Antibody Fv design against a bacterial carrier domain-containing protein

The target is a bacterial carrier domain-containing protein, possibly one domain of it: MVRMEQIKEQLVFFLQNEIFDSSIRIDPDTDLFETGFDSFSLVKLLVFIEKKYNLRIPEEKLTEDTLRDVNRISELIYAFQKD

The starting Fv, with each chain numbered sequentially, is: VH: QVQLQESGPGLVKPSETLSLTCTVSGGSDSSRYIYEGWIRQPPGKGLEWIGSILGNVPLRYNPSLKSRVTISVDTSKNQFSLKMNSMTAADTAVYYCARNELTAEELLLIHKDGYFAYWGQGTLVTVSS VL: QSALTQPPSVSGAPGQRVAISCTGSSANIGAGNYVHWYQQLPRTAPKLLIYGNSNRPSGVPDRFSGSQSGTSASLVITGLQPEDEADYFCQSFDDSLNASVFGTGTKVTVL

Folding the sequences together gives this model.
Amino acid sequence: MVRMEQIKEQLVFFLQNEIFDSSIRIDPDTDLFETGFDSFSLVKLLVFIEKKYNLRIPEEKLTEDTLRDVNRISELIYAFQKD
Amino acid sequence: QVQLQESGPGLVKPSETLSLTCTVSGGSDSSRYIYEGWIRQPPGKGLEWIGSILGNVPLRYNPSLKSRVTISVDTSKNQFSLKMNSMTAADTAVYYCARNELTAEELLLIHKDGYFAYWGQGTLVTVSS
Amino acid sequence: QSALTQPPSVSGAPGQRVAISCTGSSANIGAGNYVHWYQQLPRTAPKLLIYGNSNRPSGVPDRFSGSQSGTSASLVITGLQPEDEADYFCQSFDDSLNASVFGTGTKVTVL
């Protein structure tokens, strides 16, 4: 079980290094969709989450609101790991 | 077996909004990502992709249609919908809803846009003045 | 002009081999974007025939095969059957258009 703060750190690291240009700073509160998160970014994120946390996000949770920022994504991951 | 069925009006007046709904039935593999879209075909012509959605996140719309198209999902009803504003005679076509159920590996391989394993029977929409 | 061009028609006798080309560009097939193929029988919806250049879904006979080279793709039907008479469409993503595109379509006639 990965702690909430570790999940946030891992997500920020992934987003900063694999998704966004180094000129764009990603913090846990950054709205990803307003920052240039596109369909390719979404697919790479979903693959990362599944590989890293063994989690496939269910359809009803796969929304822009749920995936808006690292805080919300990490809450989702943490909640599924407690099951 | 996954089955899709389009529903909505067959006749739309020029300048009005088309609303179509696709109802999905049959078994769904909860271990897979749900990829859905709309495609149209003018009578006697080829296929045109309208847009695609992954879960409840619109992935892409055809840029030539983007300003007037919205795709949405209602998971509680196993439905997804197409709304297209400002209809003209050029929009007369058979409209298909379509779906795929993809693993993470399949998503990565086709990340720009996907392919469709399951199709509805299509519904003819005529735009007539 | 369509981003993916196919011959309007091809024909063959039962048991023969036919090939359907899908000619693209450096913006789509040549960019490494996958090619998918659909069969459309008269008055029916398209049916997925090939995905990811060469993979057959369950239930598609092995006499259908797909390949990709350079900026083009090909669908080959061996052992042509009367029920193969249909329209065939390729599909790929075009980076310039930022859109999924279907080919112009090919009518296969069984003689």

Everything said here about structures and binding comes from computational prediction, not measurement.

Trial 1 makes the substitutions H:L54H, H:R60L and H:L108R (H: marks the binder's heavy chain and L: its light chain; target residues have no prefix). In CDR-H2, H:L54 rests on L46 and H:R60 hydrogen-bonds to S39, while H:L108 in CDR-H3 lies against V47. The variant ranks far worse than the starting design, which remains the template, the best design so far. No reliable pose emerges. Putting polar groups against a hydrophobic helix while removing a hydrogen bond is a plausible cause, but the effects cannot be separated.

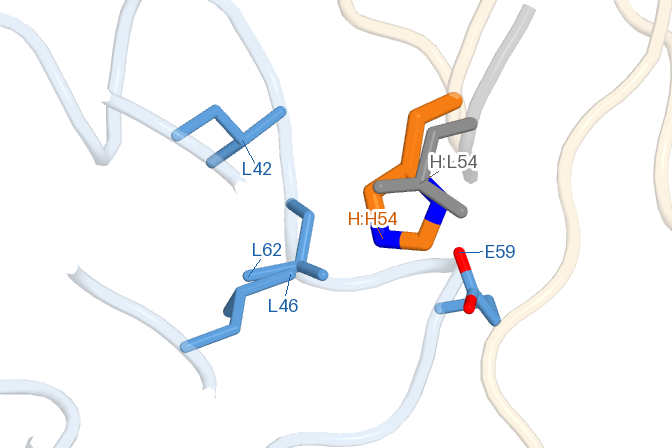
H:L54H is shown near L42, L46, E59 and L62, with the old side chain gray, the new one orange and target residues blue. The close-ups each come from a single predicted structure, whose polar contacts are dashed; the text counts only contacts that most of the models share.

Trial 2 tests H:V57I alone. This CDR-H2 valine sits against L42 and the target loop residues L62, T63 and E64. The substitution is computed to be favorable and enters the template. Isoleucine keeps those contacts and also reaches F33, so its extra carbon probably fills a hydrophobic recess more completely.

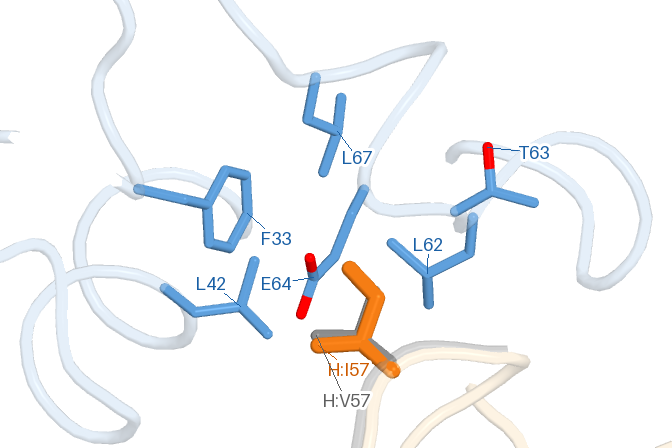
H:V57I is shown with F33, L42, L62, T63, E64 and L67.

Trial 3 combines H:E36K and H:N56H. H:E36 in CDR-H1 lies near the like-charged E59. H:N56 hydrogen-bonds to the E59 backbone, touches T63 and forms a main-chain hydrogen bond with L62. The pair is predicted to stabilize the complex, and both are carried forward. Lysine forms a salt bridge with E59, while histidine gives up the bond to the E59 backbone and keeps the rest. Turning repulsion into attraction is an appealing explanation, though neither substitution is tested alone.

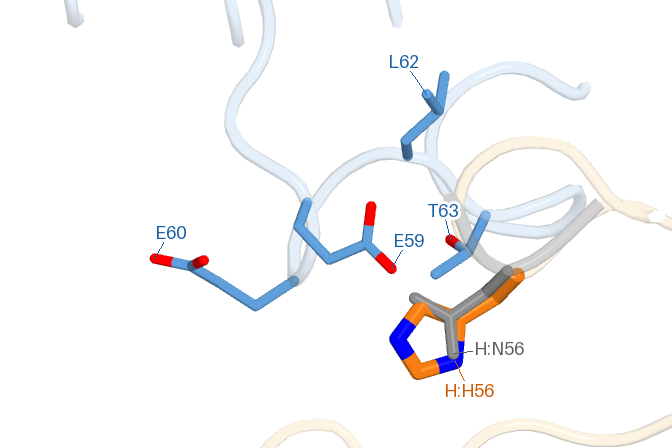
H:N56H is shown with E59, E60, L62 and T63.

Trial 4 pairs H:S31A with H:L54F. H:S31 in CDR-H1 makes a hydrogen bond involving the backbone with R56, and in this template H:L54 contacts L42. The result is greatly inferior by the score and is dropped. Alanine only grazes R56, phenylalanine spreads over L42, L46 and L62, and H:A104 loses contact with E50. Broader packing evidently guarantees nothing: the ring may crowd the site, or the lost hydrogen bond may matter more.

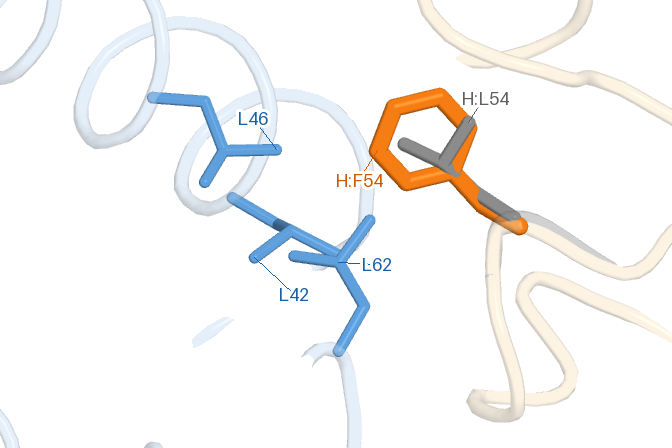
H:L54F is shown with L42, L46 and L62.

Trial 5 introduces H:S31T, H:I34L and H:L54Y, replacing the serine bonded to R56, a CDR-H1 isoleucine lying on E59 and the leucine on L42. It ranks worse, so the template stands. Threonine touches P58 in place of the R56 bond, leucine stays on E59, and tyrosine meets L46 and L62 instead of L42. Elsewhere, H:E105 gains a salt bridge to K51, but H:Y33 leaves L46. A ring at H:54 may disturb its neighbors, although H:S31 has again changed along with it.

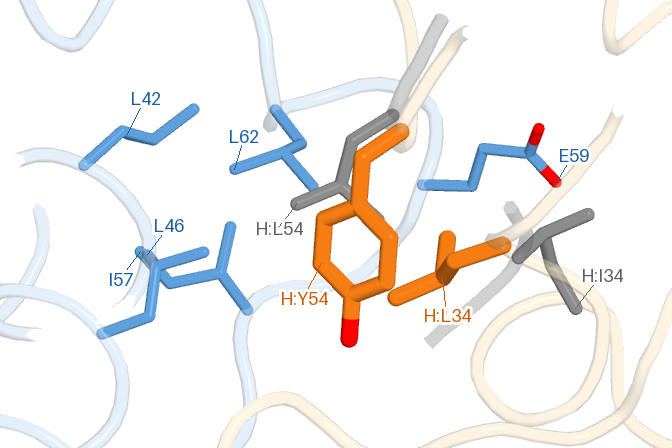
H:L54Y and H:I34L are shown with L42, L46, I57, E59 and L62.

Trial 6 makes the single substitution H:G55I, at a CDR-H2 glycine that just brushes E59 and L62. This is predicted to diminish binding sharply and is not kept. Isoleucine does press against both residues, but H:H56 loses its main-chain bond to L62, and H:I57 loses its L62 contact too. The added bulk seems to wedge the two loops apart.

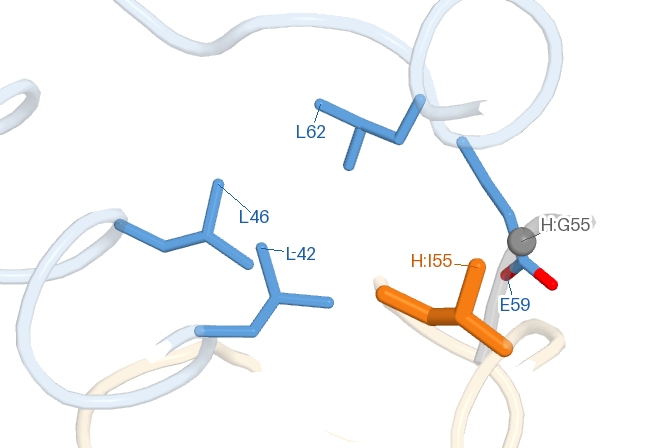
H:G55I is shown with L42, L46, E59 and L62.

Trial 7 applies H:K36D, H:I57V and H:L59I. The lysine pairs with E59, the isoleucine fills the recess by F33 and L62, and H:L59 in CDR-H2 touches S39. The combination is computed to be strongly unfavorable and is discarded. Aspartate puts negative charge back beside E59, valine loses L62, and H:I59 still meets S39. Renewed repulsion and the reversal of trial 2 probably both contribute.

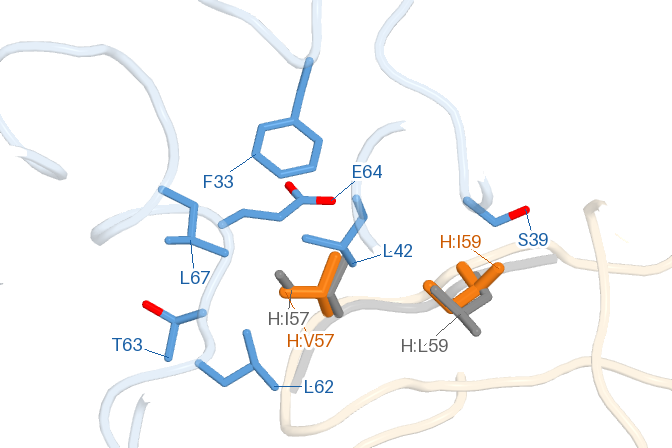
H:I57V and H:L59I are shown with F33, S39, L42, L62, T63, E64 and L67.

Trial 8 brings together H:Y33W, H:G55I and H:H56G. H:Y33 in CDR-H1 lies on L46 and R56 and hydrogen-bonds to E50, H:G55 skims E59 and L62, and H:H56 holds L62 and T63. The variant is predicted to destabilize the complex severely, leaving the template as it is. The pose shifts: tryptophan lies along V43, L46 and V47 without the E50 bond, H:I55 presses on E59 and L62, and H:G56 has no lasting contact. H:R32 pairs with E50 but also approaches the positive R56. Given trial 6, H:G55I is likely part of the cost.

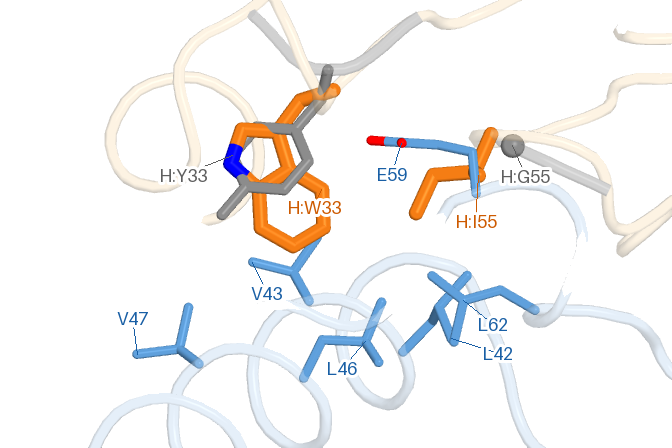
H:Y33W and H:G55I are shown with L42, V43, L46, V47, E59 and L62, with the old binder laid onto the new pose.

Trial 9 uses H:G55A, H:H56N and H:I57V, changing consecutive residues that face the target's stretch from E59 to E64. The design ranks much worse and is set aside. Alanine contacts E59 and L62, and asparagine recovers its bond to the E59 backbone while keeping the L62 bond. Valine, however, retains only L42 and T63. Even a methyl group at H:55 may hinder the seating of H:57, but the return to valine confounds that reading.

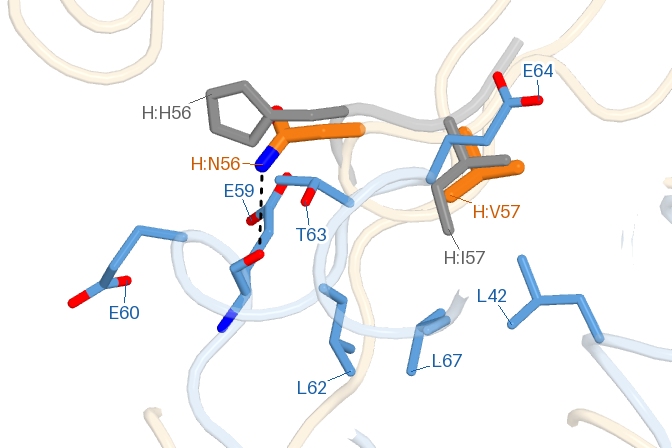
H:I57V and H:H56N are shown with L42, E59, E60, L62, T63, E64 and L67.

Trial 10 changes only H:H111R, where a CDR-H3 histidine leans on F40. By the score it is far inferior, and histidine stays. Arginine still contacts F40, while H:L107 gains V43 and H:A104 loses E50. These contacts do not explain so large a drop, though a compact ring may suit F40 better than a long, charged chain.

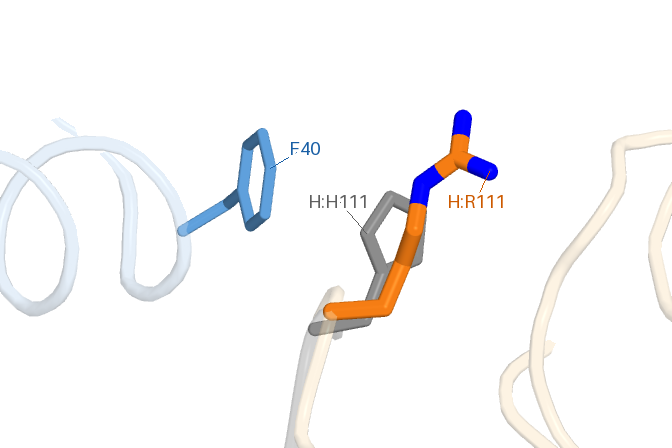
H:H111R is shown with F40.

Trial 11 tests H:I57Q, replacing the isoleucine nestled among F33, L42, L62, T63 and E64. Binding is predicted to diminish greatly, so isoleucine is retained. Glutamine reaches F33 and L42 but lets go of the target loop. Its amide is probably a poor match for this largely nonpolar recess, consistent with isoleucine also outranking the smaller valine.

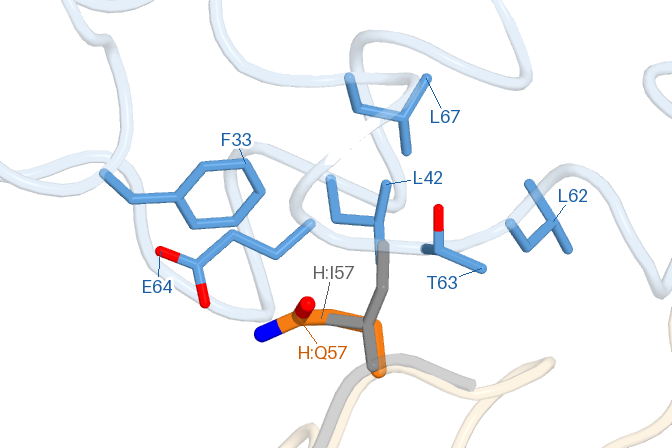
H:I57Q is shown with F33, L42, L62, T63, E64 and L67.

Trial 12 couples H:Y35L with H:K112R. H:Y35 in CDR-H1 has no persistent target contact, and H:K112 in CDR-H3 makes a backbone hydrogen bond with S39. The pair ranks about level with the template and is not adopted. Leucine likewise stays off the target, and arginine preserves the bond, as might be expected of a backbone interaction. The contacts of H:R60 with S39 and H:A104 with E50 both disappear, suggesting that neither is essential.

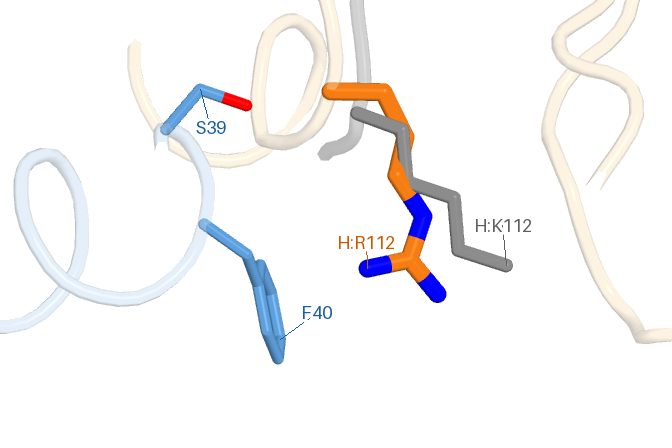
H:K112R is shown with S39 and F40.

Trial 13 isolates H:Y33W, at the tyrosine that touches L46 and R56 and bonds to E50. The substitution is computed to be highly unfavorable and is rejected. Tryptophan keeps only L46. As in trial 8, the larger ring fails to reproduce tyrosine's contacts, so both the shape and the hydroxyl of tyrosine probably matter.

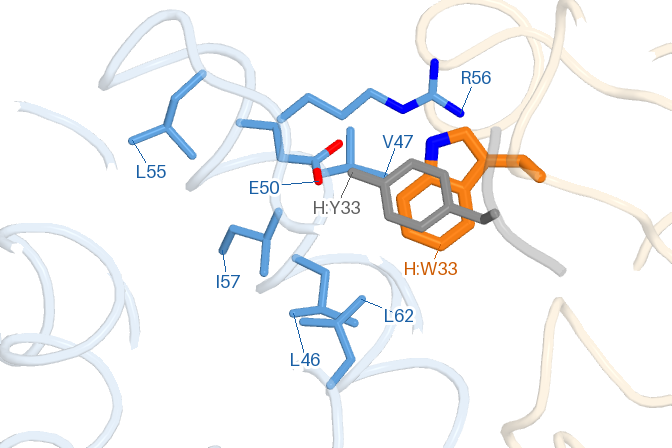
H:Y33W is shown with L46, V47, E50, L55, R56, I57 and L62.

Trial 14 comprises H:I34L, H:I57V and H:L107Q. H:I34 rests on E59, H:I57 occupies its recess, and H:L107 in CDR-H3 contacts L46. A large destabilization of the complex is predicted, and the template is unchanged. Leucine adds a backbone hydrogen bond with E59, valine loses E64, and glutamine meets V43 instead of L46. The smaller side chain at H:57 and an amide against the hydrophobic helix could each outweigh the new bonding around E59.

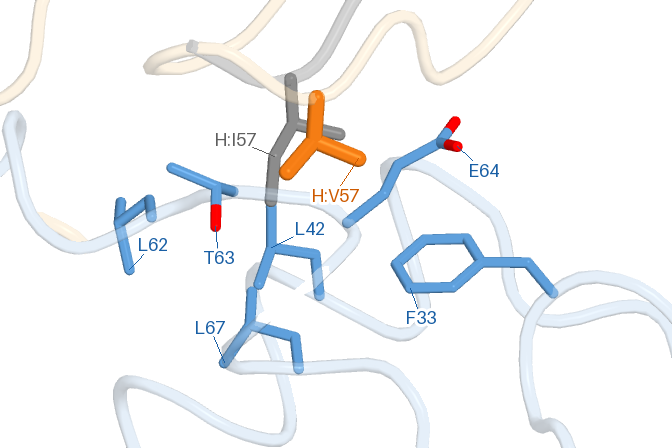
H:I57V is shown with F33, L42, L62, T63, E64 and L67.

Trial 15 makes H:Y35L, H:L59F and H:L109R. H:L59 touches S39, whereas H:Y35 and the CDR-H3 residue H:L109 make no steady contact with the target. This design is superior by the score and becomes the template. Phenylalanine extends from S39 onto V43, while the other new residues stay off the target. In CDR-H3, H:A104 trades E50 for L46, H:L107 reaches V43, and H:E105 forms a salt bridge with K51. Fuller coverage of the helix may explain the gain, but no single substitution can be credited.

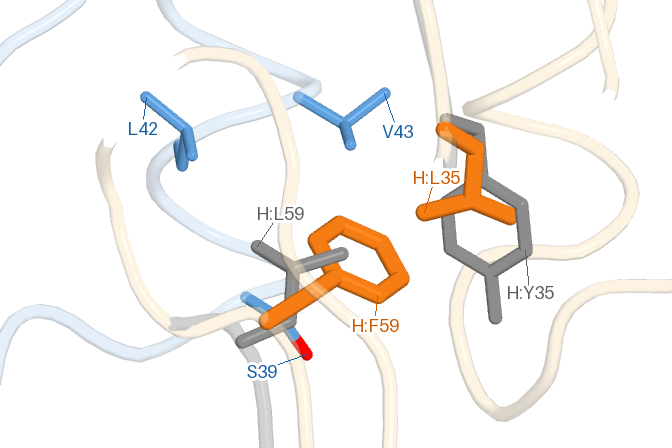
H:L59F and H:Y35L are shown with S39, L42 and V43.

Trial 16 applies H:I57V, H:F59I and H:H111S, at residues that respectively fill the recess, cover S39 and V43, and lean on F40. It ranks worse and is not carried forward. Valine loses L62, isoleucine loses V43, and serine has no stable contact. Although H:S31 and H:Y33 regain hydrogen bonds with R56 and E50, these apparently fail to offset the reduced packing.

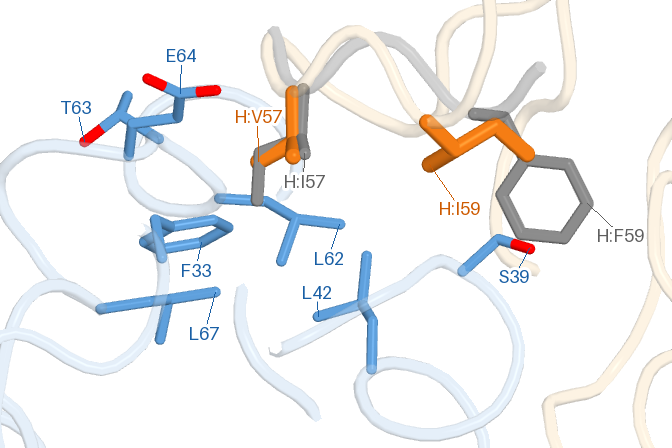
H:I57V and H:F59I are shown with F33, S39, L42, L62, T63, E64 and L67.

The best design overall comes from trial 15 and ranks far better than the start, with a confidently predicted interface. It carries H:Y35L, H:E36K, H:N56H, H:V57I, H:L59F and H:L109R, and its light chain is unchanged: VH: QVQLQESGPGLVKPSETLSLTCTVSGGSDSSRYILKGWIRQPPGKGLEWIGSILGHIPFRYNPSLKSRVTISVDTSKNQFSLKMNSMTAADTAVYYCARNELTAEELLRIHKDGYFAYWGQGTLVTVSS VL: QSALTQPPSVSGAPGQRVAISCTGSSANIGAGNYVHWYQQLPRTAPKLLIYGNSNRPSGVPDRFSGSQSGTSASLVITGLQPEDEADYFCQSFDDSLNASVFGTGTKVTVL

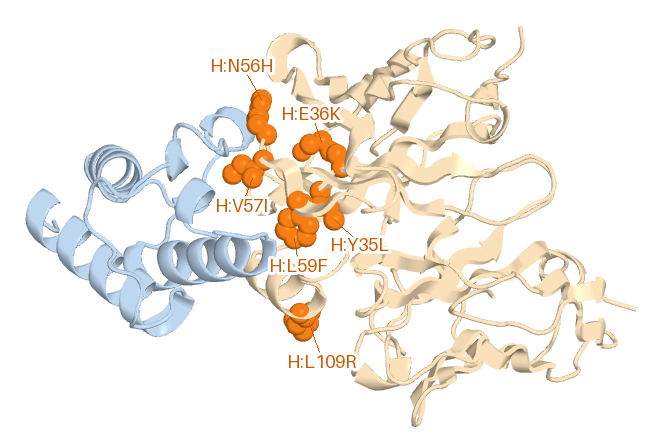
The whole final complex is shown with the target pale blue, the binder pale orange and the side chains that differ from the start as orange spheres.

The predictions favor a heavy chain that covers the target's hydrophobic helix face and fits closely against the loop around L62. The clearest preferences come from single substitutions: isoleucine at H:57 for the recess by F33, L42 and L62, glycine at H:55, histidine at H:111 against F40, and tyrosine at H:33, which in the final model lies on L46 and bonds to the backbone of target I57. Evidence from combined changes supports lysine at H:36 opposite E59, leucine at H:54 and phenylalanine at H:59 over V43. The best model also keeps the main-chain bond from H:56 to L62, nonpolar residues at H:104, H:107 and H:108 along the helix, and H:E105 paired with K51. The predictions argue against bulk at H:55, valine or glutamine at H:57, tryptophan at H:33 and arginine at H:111, and, less firmly, against rings at H:54, negative charge beside E59 and polar side chains on the hydrophobic helix face.